# A nanobody against the helix and strand surface of ZapA

The surface this nanobody covered on ZapA, a cell division protein from Bacillota, was a helix and the β-strand beside it. The helix offered a hydrophobic middle, with an acidic side chain near one end and a basic one near the other, while the strand offered a backbone edge and more acidic groups.

Target sequence: MSSQANRVEVEILGEHYTLKGHESPEYMLMVAHQVNKRMNEIRQRNNKLSLNKVAVLSAINLVDELIKLQQEYNNLLQMIEPEKTNCSAE

Starting nanobody: QVQLVESGGGLVQAGGSLRLSCGASGTINEDTVMGWYRQASGKQRELVASIVNESMKAYADSVKGRFTISRDNAKNTVYLQMNSLKPEDTAVYYCKALIYRRGRLIDYWGQGTQVTVSS

The two are predicted to dock like this:
Amino acid sequence: MSSQANRVEVEILGEHYTLKGHESPEYMLMVAHQVNKRMNEIRQRNNKLSLNKVAVLSAINLVDELIKLQQEYNNLLQMIEPEKTNCSAE
Amino acid sequence: QVQLVESGGGLVQAGGSLRLSCGASGTINEDTVMGWYRQASGKQRELVASIVNESMKAYADSVKGRFTISRDNAKNTVYLQMNSLKPEDTAVYYCKALIYRRGRLIDYWGQGTQVTVSS
């Protein structure tokens, strides 16, 4: 744990956070901005949701998108290099 | 498709102030992260400040409290107000735009403007 990490200050749904990471500060700000946009969209649709519930719903939506994207990626790999699929025979 | 042009650099005495401007040709929007970097002679380019909006900014520790980044989307311009300048702030200052579009991250750099702080 000796590597220098970058720090950025962000505001998500009116709450302040310090993000730490090895990515560029611009990238970390971009990610936080996208998160804030998604969480605000959820709150606008359901304006009585607590901050915690908005965060959980946002995480569920992001994981759903990630799974679907990974499936699309794996399907593309099978079309290009089928012998690299990880169908287990292990 | 985005060109960045810096201005406002120059020679200033220690303790003085300068305001850098970065004008963008092409559309920048709420999803664009703007930033200022600097490179002193013989050193690597380092981040000075970045901004998405007034609630989302980042500063290098060496400039906190002295520099302020801001942007005016109507004018397609980002600013760096530099106060209490020190000789170690001498560098070429570069404007950068990081754009997220169609699932891609694309960055653009300006040509740089020289800032020289004399003691």
């Amino acid at each position: 744990m000796s590597s220098q990490a970058n720090r950025v200050e962000v505001e998500i749904l009116g709450e302040h956070y310090t993000l730490k990471g090895h990515e560029s500060p611009e990238y970390m700000l971009m990610v936080a901005h996208q998160v804030n946009k998604r969480m605000n969209e959820i709150r606008q649709r359901n304006n009585k949701l607590s901050l915690n519930k908005v965060a959980v719903l946002s995480a569920i939506n992001l994981v759903d998108e990630l799974i679907k994207l990974q499936q699309e990626y794996n399907n593309l790999l099978q079309m290009i290099e089928p012998e690299k699929t990880n169908c287990s025979a292990e | 498709q985005v060109q960045l042009v810096e201005s406002g650099g120059g020679l200033v005495q220690a303790g003085g102030s300068l305001r850098l401007s970065c004008g963008a040709s092409g559309t920048i929007n709420e999803d664009t992260v703007m930033g200022w970097y600097r490179q002193a002679s013989g050193k690597q380019r380092e981040l000075v400040a970045s901004i998405v909006n007034e609630s989302m900014k980042a500063y290098a520790d060496s400039v906190k409290g002295r520099f302020t980044i801001s942007r005016d989307n109507a004018k397609n311009t980002v600013y760096l107000q530099m106060n209490s300048l020190k000789p170690e702030d001498t560098a070429v200052y570069y404007c950068k735009a990081l754009i997220y579009r169609r699932g891609r991250l694309i960055d653009y750099w300006g040509q740089g403007t020289q800032v020289t702080v004399s003691s």

Residues are numbered sequentially along each chain, not by an antibody scheme. All structures and binding effects here are model predictions, not experimental findings.

At the start, the binder's CDR1 met His33, Gln34 and Lys37 on the target helix. CDR2 spanned the helix and the strand from Val8 to Glu11, CDR3 covered Glu26, Tyr27, Met30 and Gln34, and the framework reached Pro25 and Glu26. Every mutation below was made in the binder, on the running best.

## CDR1 and CDR2 along the strand and helix

The K57R mutant's predicted binding paralleled that of the running best, the starting design. Lysine at this CDR2 position only grazed the target's Glu9 and Leu29, and arginine did the same, keeping the charge without finding a partner for it.

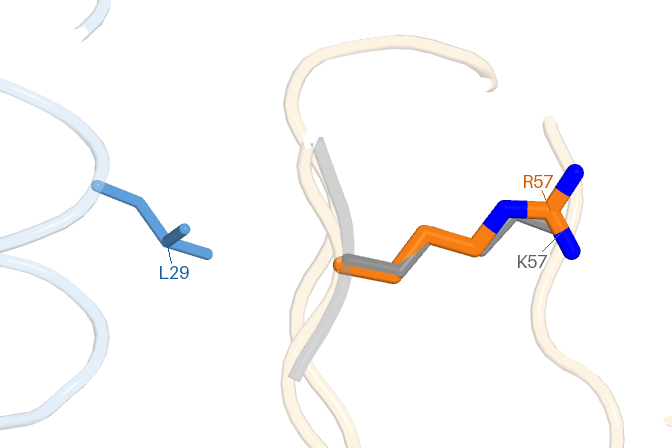
K57R near the target's Leu29, with the old side chain gray, the new one orange and target residues blue. These views use one predicted model apiece and draw its polar contacts as dashes; the text goes by what most predictions agree on, which may be fewer bonds.

S50I+I99L was predicted to bind much like the running best. In CDR2, Ile50 rested against the target's Pro25, Glu26 and Leu29, where serine had made little contact, while position 99 in CDR3 stayed peripheral. Other hydrophobic contacts grew, but the binder's Ser55 lost its hydrogen bond to Glu11 and Tyr100 left Gln34, so gains and losses may have cancelled.

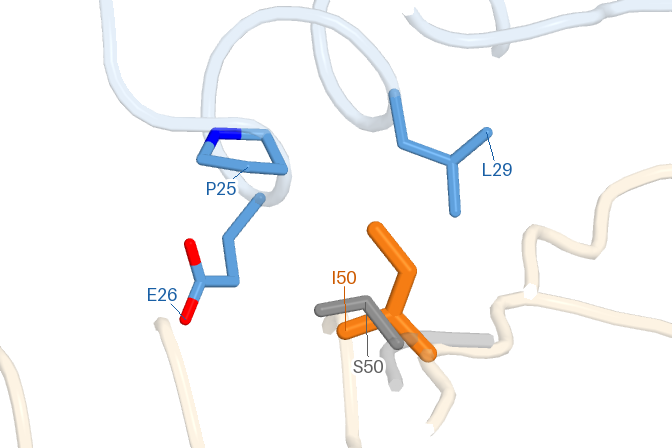
S50I with the target's Pro25, Glu26 and Leu29.

The D31E+I51V mutant was a worse binder in the model. Asp31 in CDR1 had hydrogen-bonded to the target's His33 and Gln34 and formed a salt bridge with Lys37. The longer glutamate kept only the bridge among those polar bonds. Position 51 hardly met the target either way, so I suspect the lost hydrogen bonds, though neither mutation was tested alone.

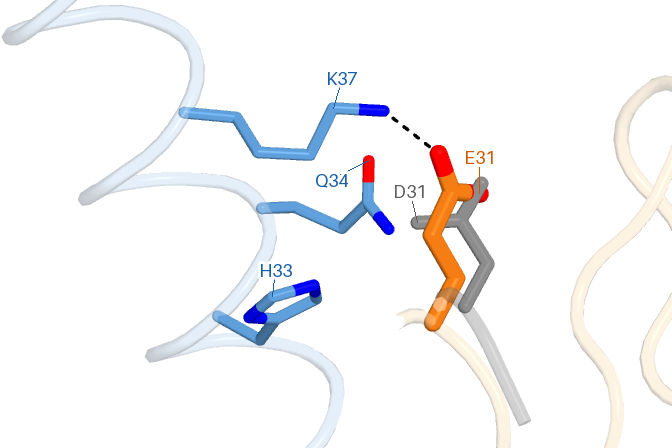
D31E with the target's His33, Gln34 and Lys37.

In a word, the prediction for S55N was neutral. Asparagine in CDR2 kept serine's hydrogen bond to the target's Glu11 and added a backbone-to-backbone bond with it, to no evident benefit.

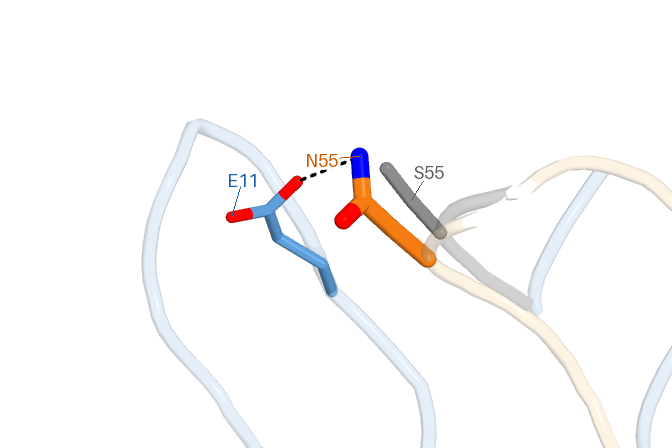
S55N beside the target's Glu11.

For V33I+A58S, computed affinity was similar to the running best's. In CDR1, Ile33 kept valine's contacts with the target's Glu26 and Met30 but lost Leu29. In CDR2, the more polar Ser58 gave up alanine's packing against Val8. The model tolerated both losses.

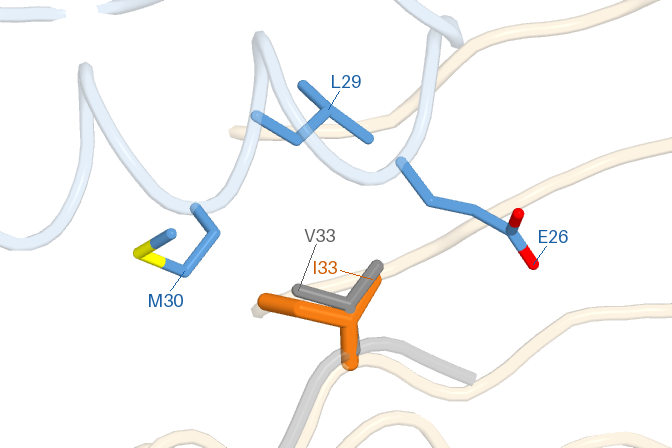
V33I with the target's Glu26, Leu29 and Met30.

V33T+S50K left the binder far weaker by prediction. The mutant could not be placed reliably, so its contacts are unknown. Threonine put a hydroxyl where valine had met the target's Glu26, Leu29 and Met30, and lysine put a long, charged chain in place of a small serine near Leu29. Either could have been costly to bury.

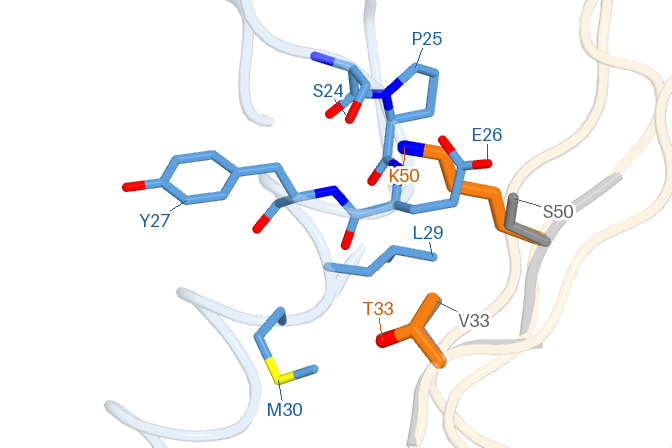
V33T+S50K laid onto the earlier design's pose, with the target's Ser24 through Met30.

## CDR3 on the helix, with CDR2 alongside

The N53H+L105Y mutant underperformed the running best in predicted binding. Position 53 in CDR2 only brushed the target's His33, before and after. In CDR3, Tyr105 kept leucine's contact with Tyr27 and reached Met30, while the binder's Tyr100 lost Gln34. These contacts do not clearly explain the decline.

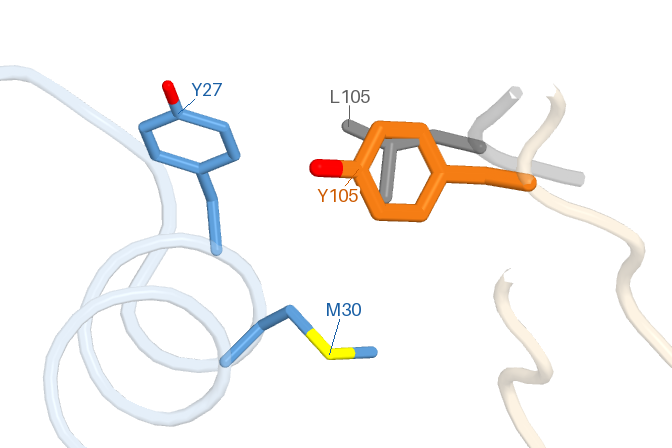
L105Y with the target's Tyr27 and Met30.

K57R+K96P was predicted to bind far more loosely, and it yielded no trustworthy complex. Since K57R alone had been neutral, the proline was the likely cause. It removed the CDR3 lysine that formed a salt bridge with the target's Glu26, and it may also have distorted the base of the loop.

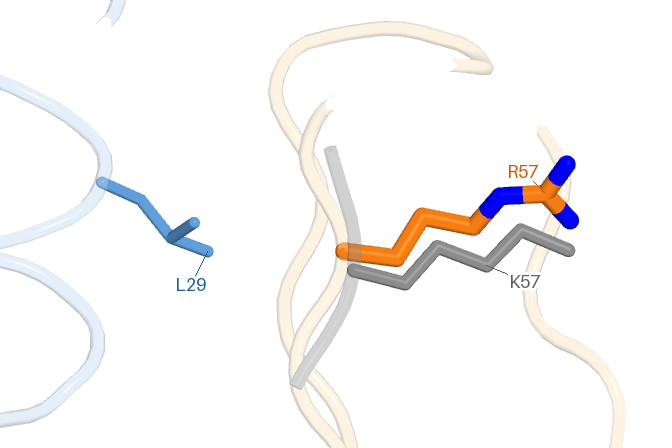
K57R near the target's Leu29.

The A58P+L105G mutant was a worse binder by the model's estimate, again without a dependable placement. Ala58 had touched the target's Val8, and Leu105 its Tyr27. Proline could have disturbed the backbone at the end of CDR2, while glycine removed a hydrophobic side chain from CDR3. Their effects cannot be separated here.

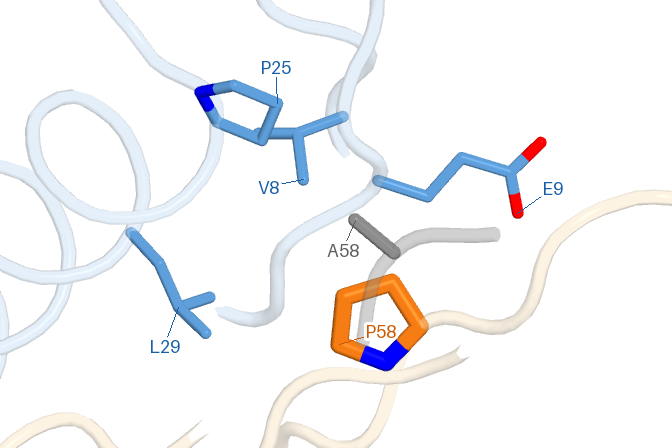
A58P with the target's Val8, Glu9, Pro25 and Leu29.

I would sum up the prediction for K57L+L98R as neutral. Leu57 lay against the target's Glu9 and made a backbone hydrogen bond to it, which lysine had not. In CDR3, Arg98 lost leucine's packing against Glu26 and formed no salt bridge, despite the complementary charge. Closer pairing with the strand may have offset the looser helix contact.

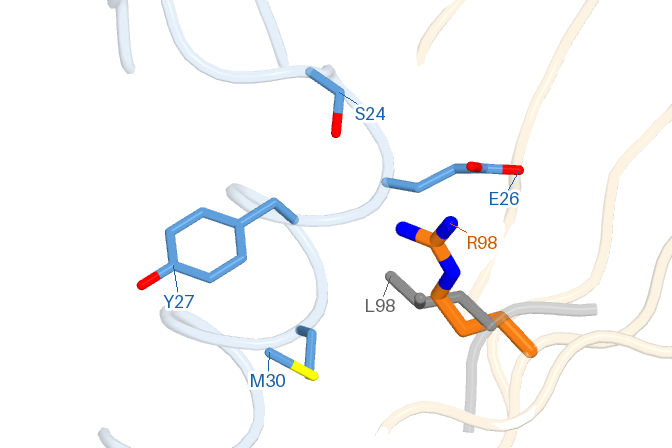
L98R with the target's Ser24, Glu26, Tyr27 and Met30.

The computed affinity of N53D+L105F was similar to that of the running best. Asp53 stayed at the fringe of the target's His33, and Phe105 added Met30 to the existing Tyr27 contact. An aromatic ring was thus acceptable at 105, but this mutant gained nothing from the extra reach.

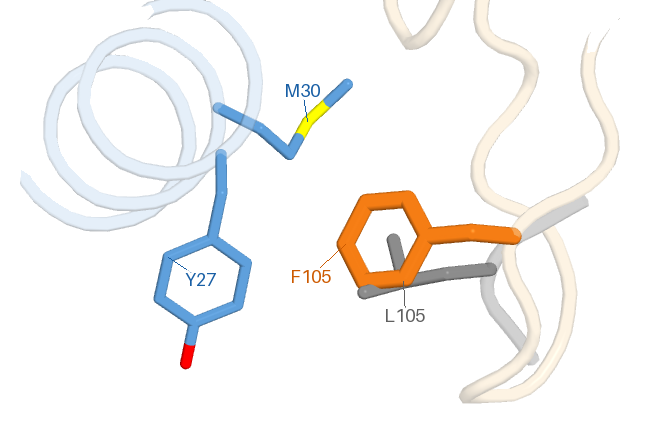
L105F with the target's Tyr27 and Met30.

## CDR2 from Glu11 to the helix face

V52I+S55K left the binder stronger in the model and became the running best. Lys55 replaced serine's hydrogen bond to the target's Glu11 with a salt bridge, and the binder's Lys57 gained a backbone bond to Glu9. Ile52 kept valine's contact with His33 but lost Leu29. Charge pairing is an attractive explanation, since uncharged asparagine at 55 had not helped, but Ile52 may have contributed.

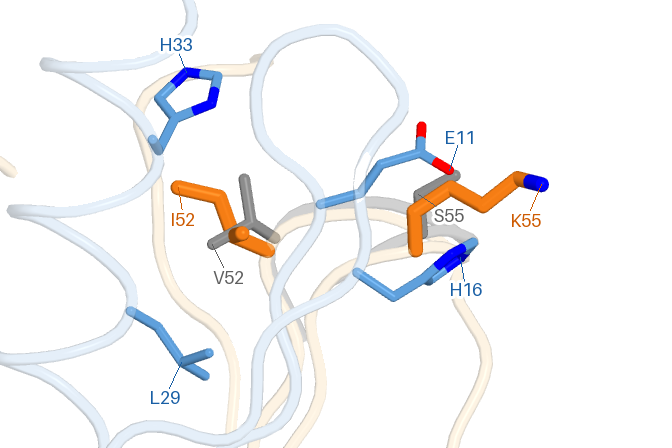
S55K+V52I with the target's Glu11, His16, Leu29 and His33.

The S50R mutant fell far short of the new running best in predicted binding, and no reliable arrangement emerged. Here the substitution at 50 stood alone. Serine had sat near the target's Glu26 and Leu29, and I infer that this spot could not accommodate a long, charged side chain, even with an acid nearby. That would also fit the earlier Lys50 mutant.

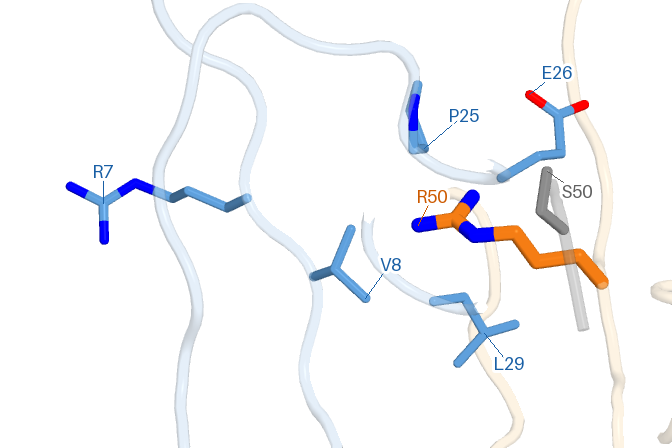
S50R with the target's Arg7, Val8, Pro25, Glu26 and Leu29.

S50Q+I52R was also predicted to bind far more loosely, with its position on the target unresolved. Glutamine put a longer polar chain at 50, and arginine replaced the isoleucine lying against the target's His33. Either might have crowded the helix face or buried unpaired polar groups.

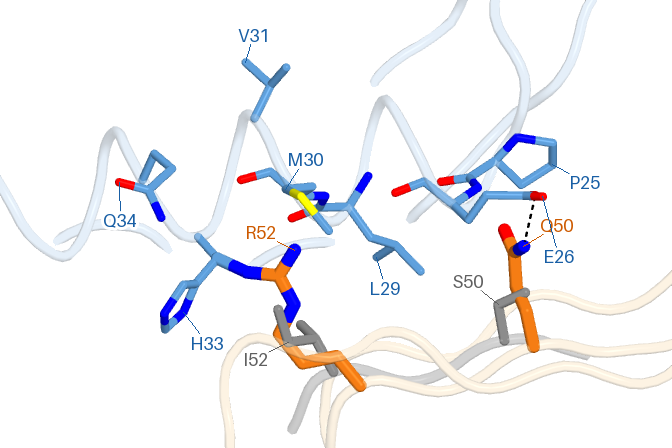
S50Q+I52R with the target's Pro25, Glu26, Leu29, Met30, Val31, His33 and Gln34.

## Around Met30, His33 and Val8

The Y100N mutant was a better binder in the model and was carried forward. Tyrosine in CDR3 had contacted the target's Met30 and Gln34, whereas asparagine kept only Met30. Meanwhile the binder's Leu98 gained contact with Met30, and Asp31 settled against His33. Removing the ring may have let its neighbors seat better, although that Leu98 contact had also appeared in mutants that did not improve.

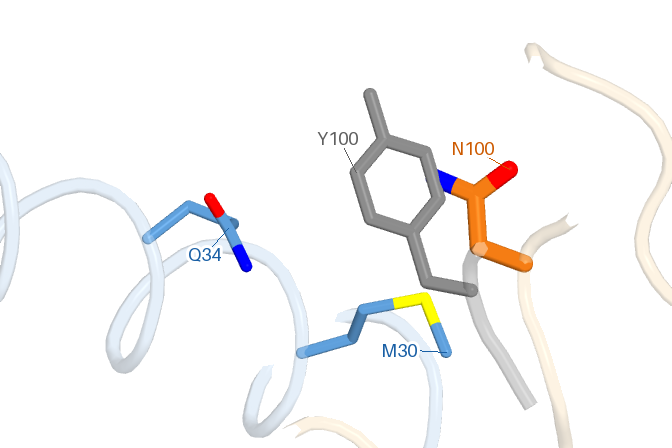
Y100N with the target's Met30 and Gln34.

The one-word prediction for M56S+L105Y was worse. Met56 in CDR2 had bridged strand and helix, touching the target's Val10, Ala32, His33 and Asn36. Serine kept Val10 and hydrogen-bonded to the Glu11 backbone but no longer reached the helix, and the binder's Glu30 lost its salt bridge to Lys37. Tyr105 touched the same residues that leucine now did. The lost methionine packing seems the likelier cause, though Tyr105 had appeared in a weaker mutant before.

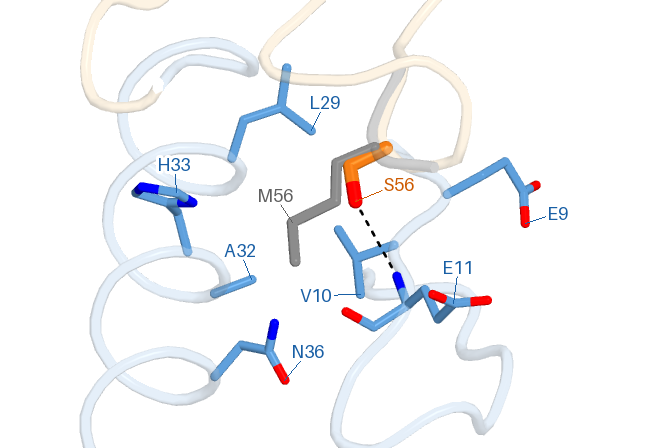
M56S with the target's Glu9, Val10, Glu11, Leu29, Ala32, His33 and Asn36.

Computed affinity was higher for A58Y+L98F, which became the running best. Tyr58 extended from the target's Val8 to Pro25, and Phe98 added Tyr27 to leucine's contacts with Glu26 and Met30. The framework's Leu47 also gained contact with Glu26. Both rings plausibly covered nonpolar surface that the smaller residues had left open, but their separate contributions are unknown.

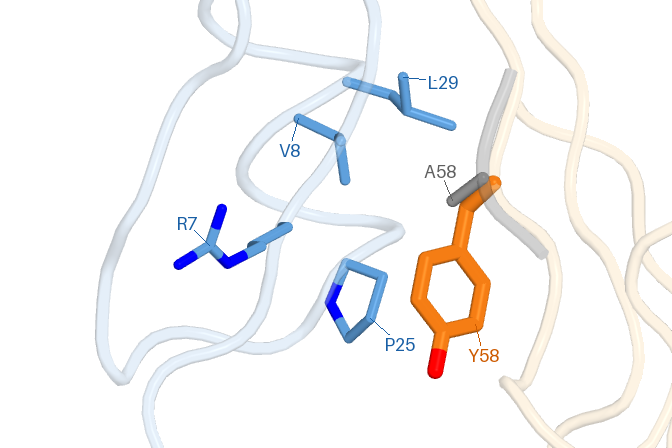
A58Y with the target's Arg7, Val8, Pro25 and Leu29.

D31L+S50M left the binder weaker by prediction. Leucine could make neither Asp31's hydrogen bond to the target's His33 nor its salt bridge to Lys37, and a new bond from the binder's Asn53 to His33 did not rescue the mutant. Met50 leaned on Glu26 while the framework's Tyr37 and Leu47 lost their packing there, suggesting that it displaced existing contacts.

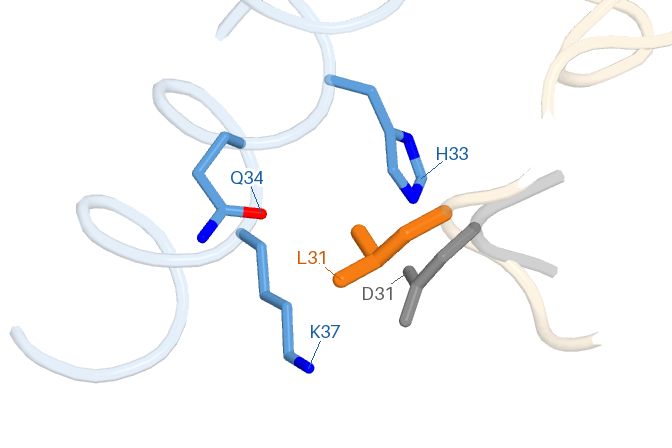
D31L with the target's His33, Gln34 and Lys37.

The F98Y mutant's predicted binding matched the running best's. Tyrosine met the target's Glu26, Tyr27 and Met30 just as phenylalanine had, and its hydroxyl made no new bond, so Phe98 stayed.

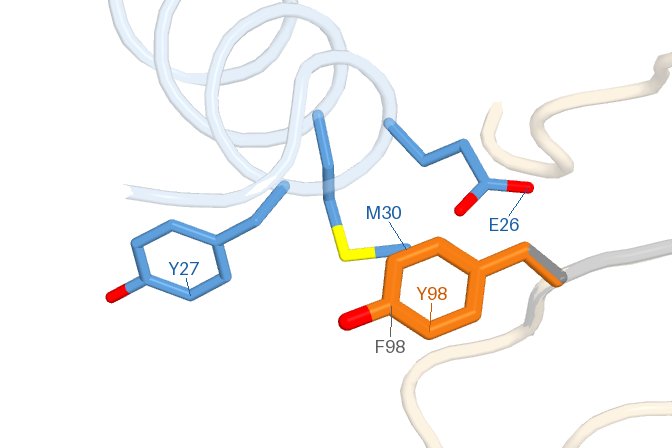
F98Y with the target's Glu26, Tyr27 and Met30.

## What the ZapA surface wants

The overall best design carried V52I+S55K+A58Y+L98F+Y100N. It was predicted to bind far better than the starting nanobody, with a confidently modelled interface.

Final nanobody: QVQLVESGGGLVQAGGSLRLSCGASGTINEDTVMGWYRQASGKQRELVASIINEKMKYYADSVKGRFTISRDNAKNTVYLQMNSLKPEDTAVYYCKAFINRRGRLIDYWGQGTQVTVSS

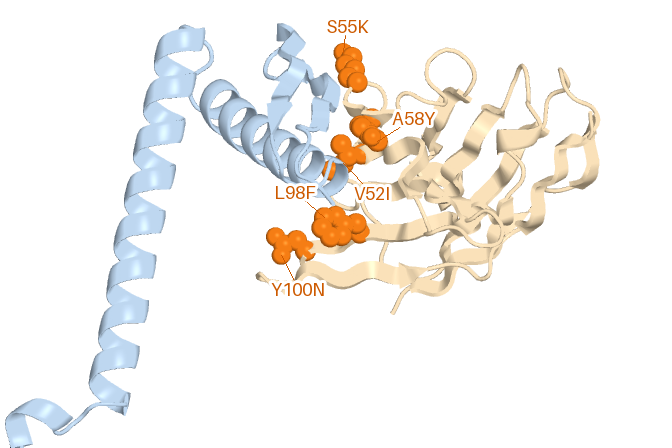
The whole final complex, with the target pale blue, the binder pale orange and side chains that differ from the start as orange spheres.

The predictions favor complementary charges around a hydrophobic center. On the binder, that means Glu30 and Asp31 facing the target's Lys37, with the short aspartate also bonding to His33. It also means Lys55 facing Glu11, and Lys96, supported by Tyr37, facing Glu26.

Between those anchors, they favor Met56 spanning strand and helix, aliphatic side chains at 33 and 52, and leucine or phenylalanine at 105 against the target's Tyr27. Aromatic rings at 58 and 98 did well as a pair, covering Val8, Pro25, Tyr27 and Met30, whereas position 100 did better with asparagine than with tyrosine. Position 57 paired with the strand through its backbone and tolerated different side chains.

The predictions argue most clearly against arginine at 50, where serine or isoleucine was acceptable and every mutant with a long, flexible chain fared worse. Proline at 96 also looks damaging. With less certainty, because the mutations came in pairs, they discourage replacing Asp31, shortening Met56, putting arginine at 52 or proline at 58, and using glycine or tyrosine at 105.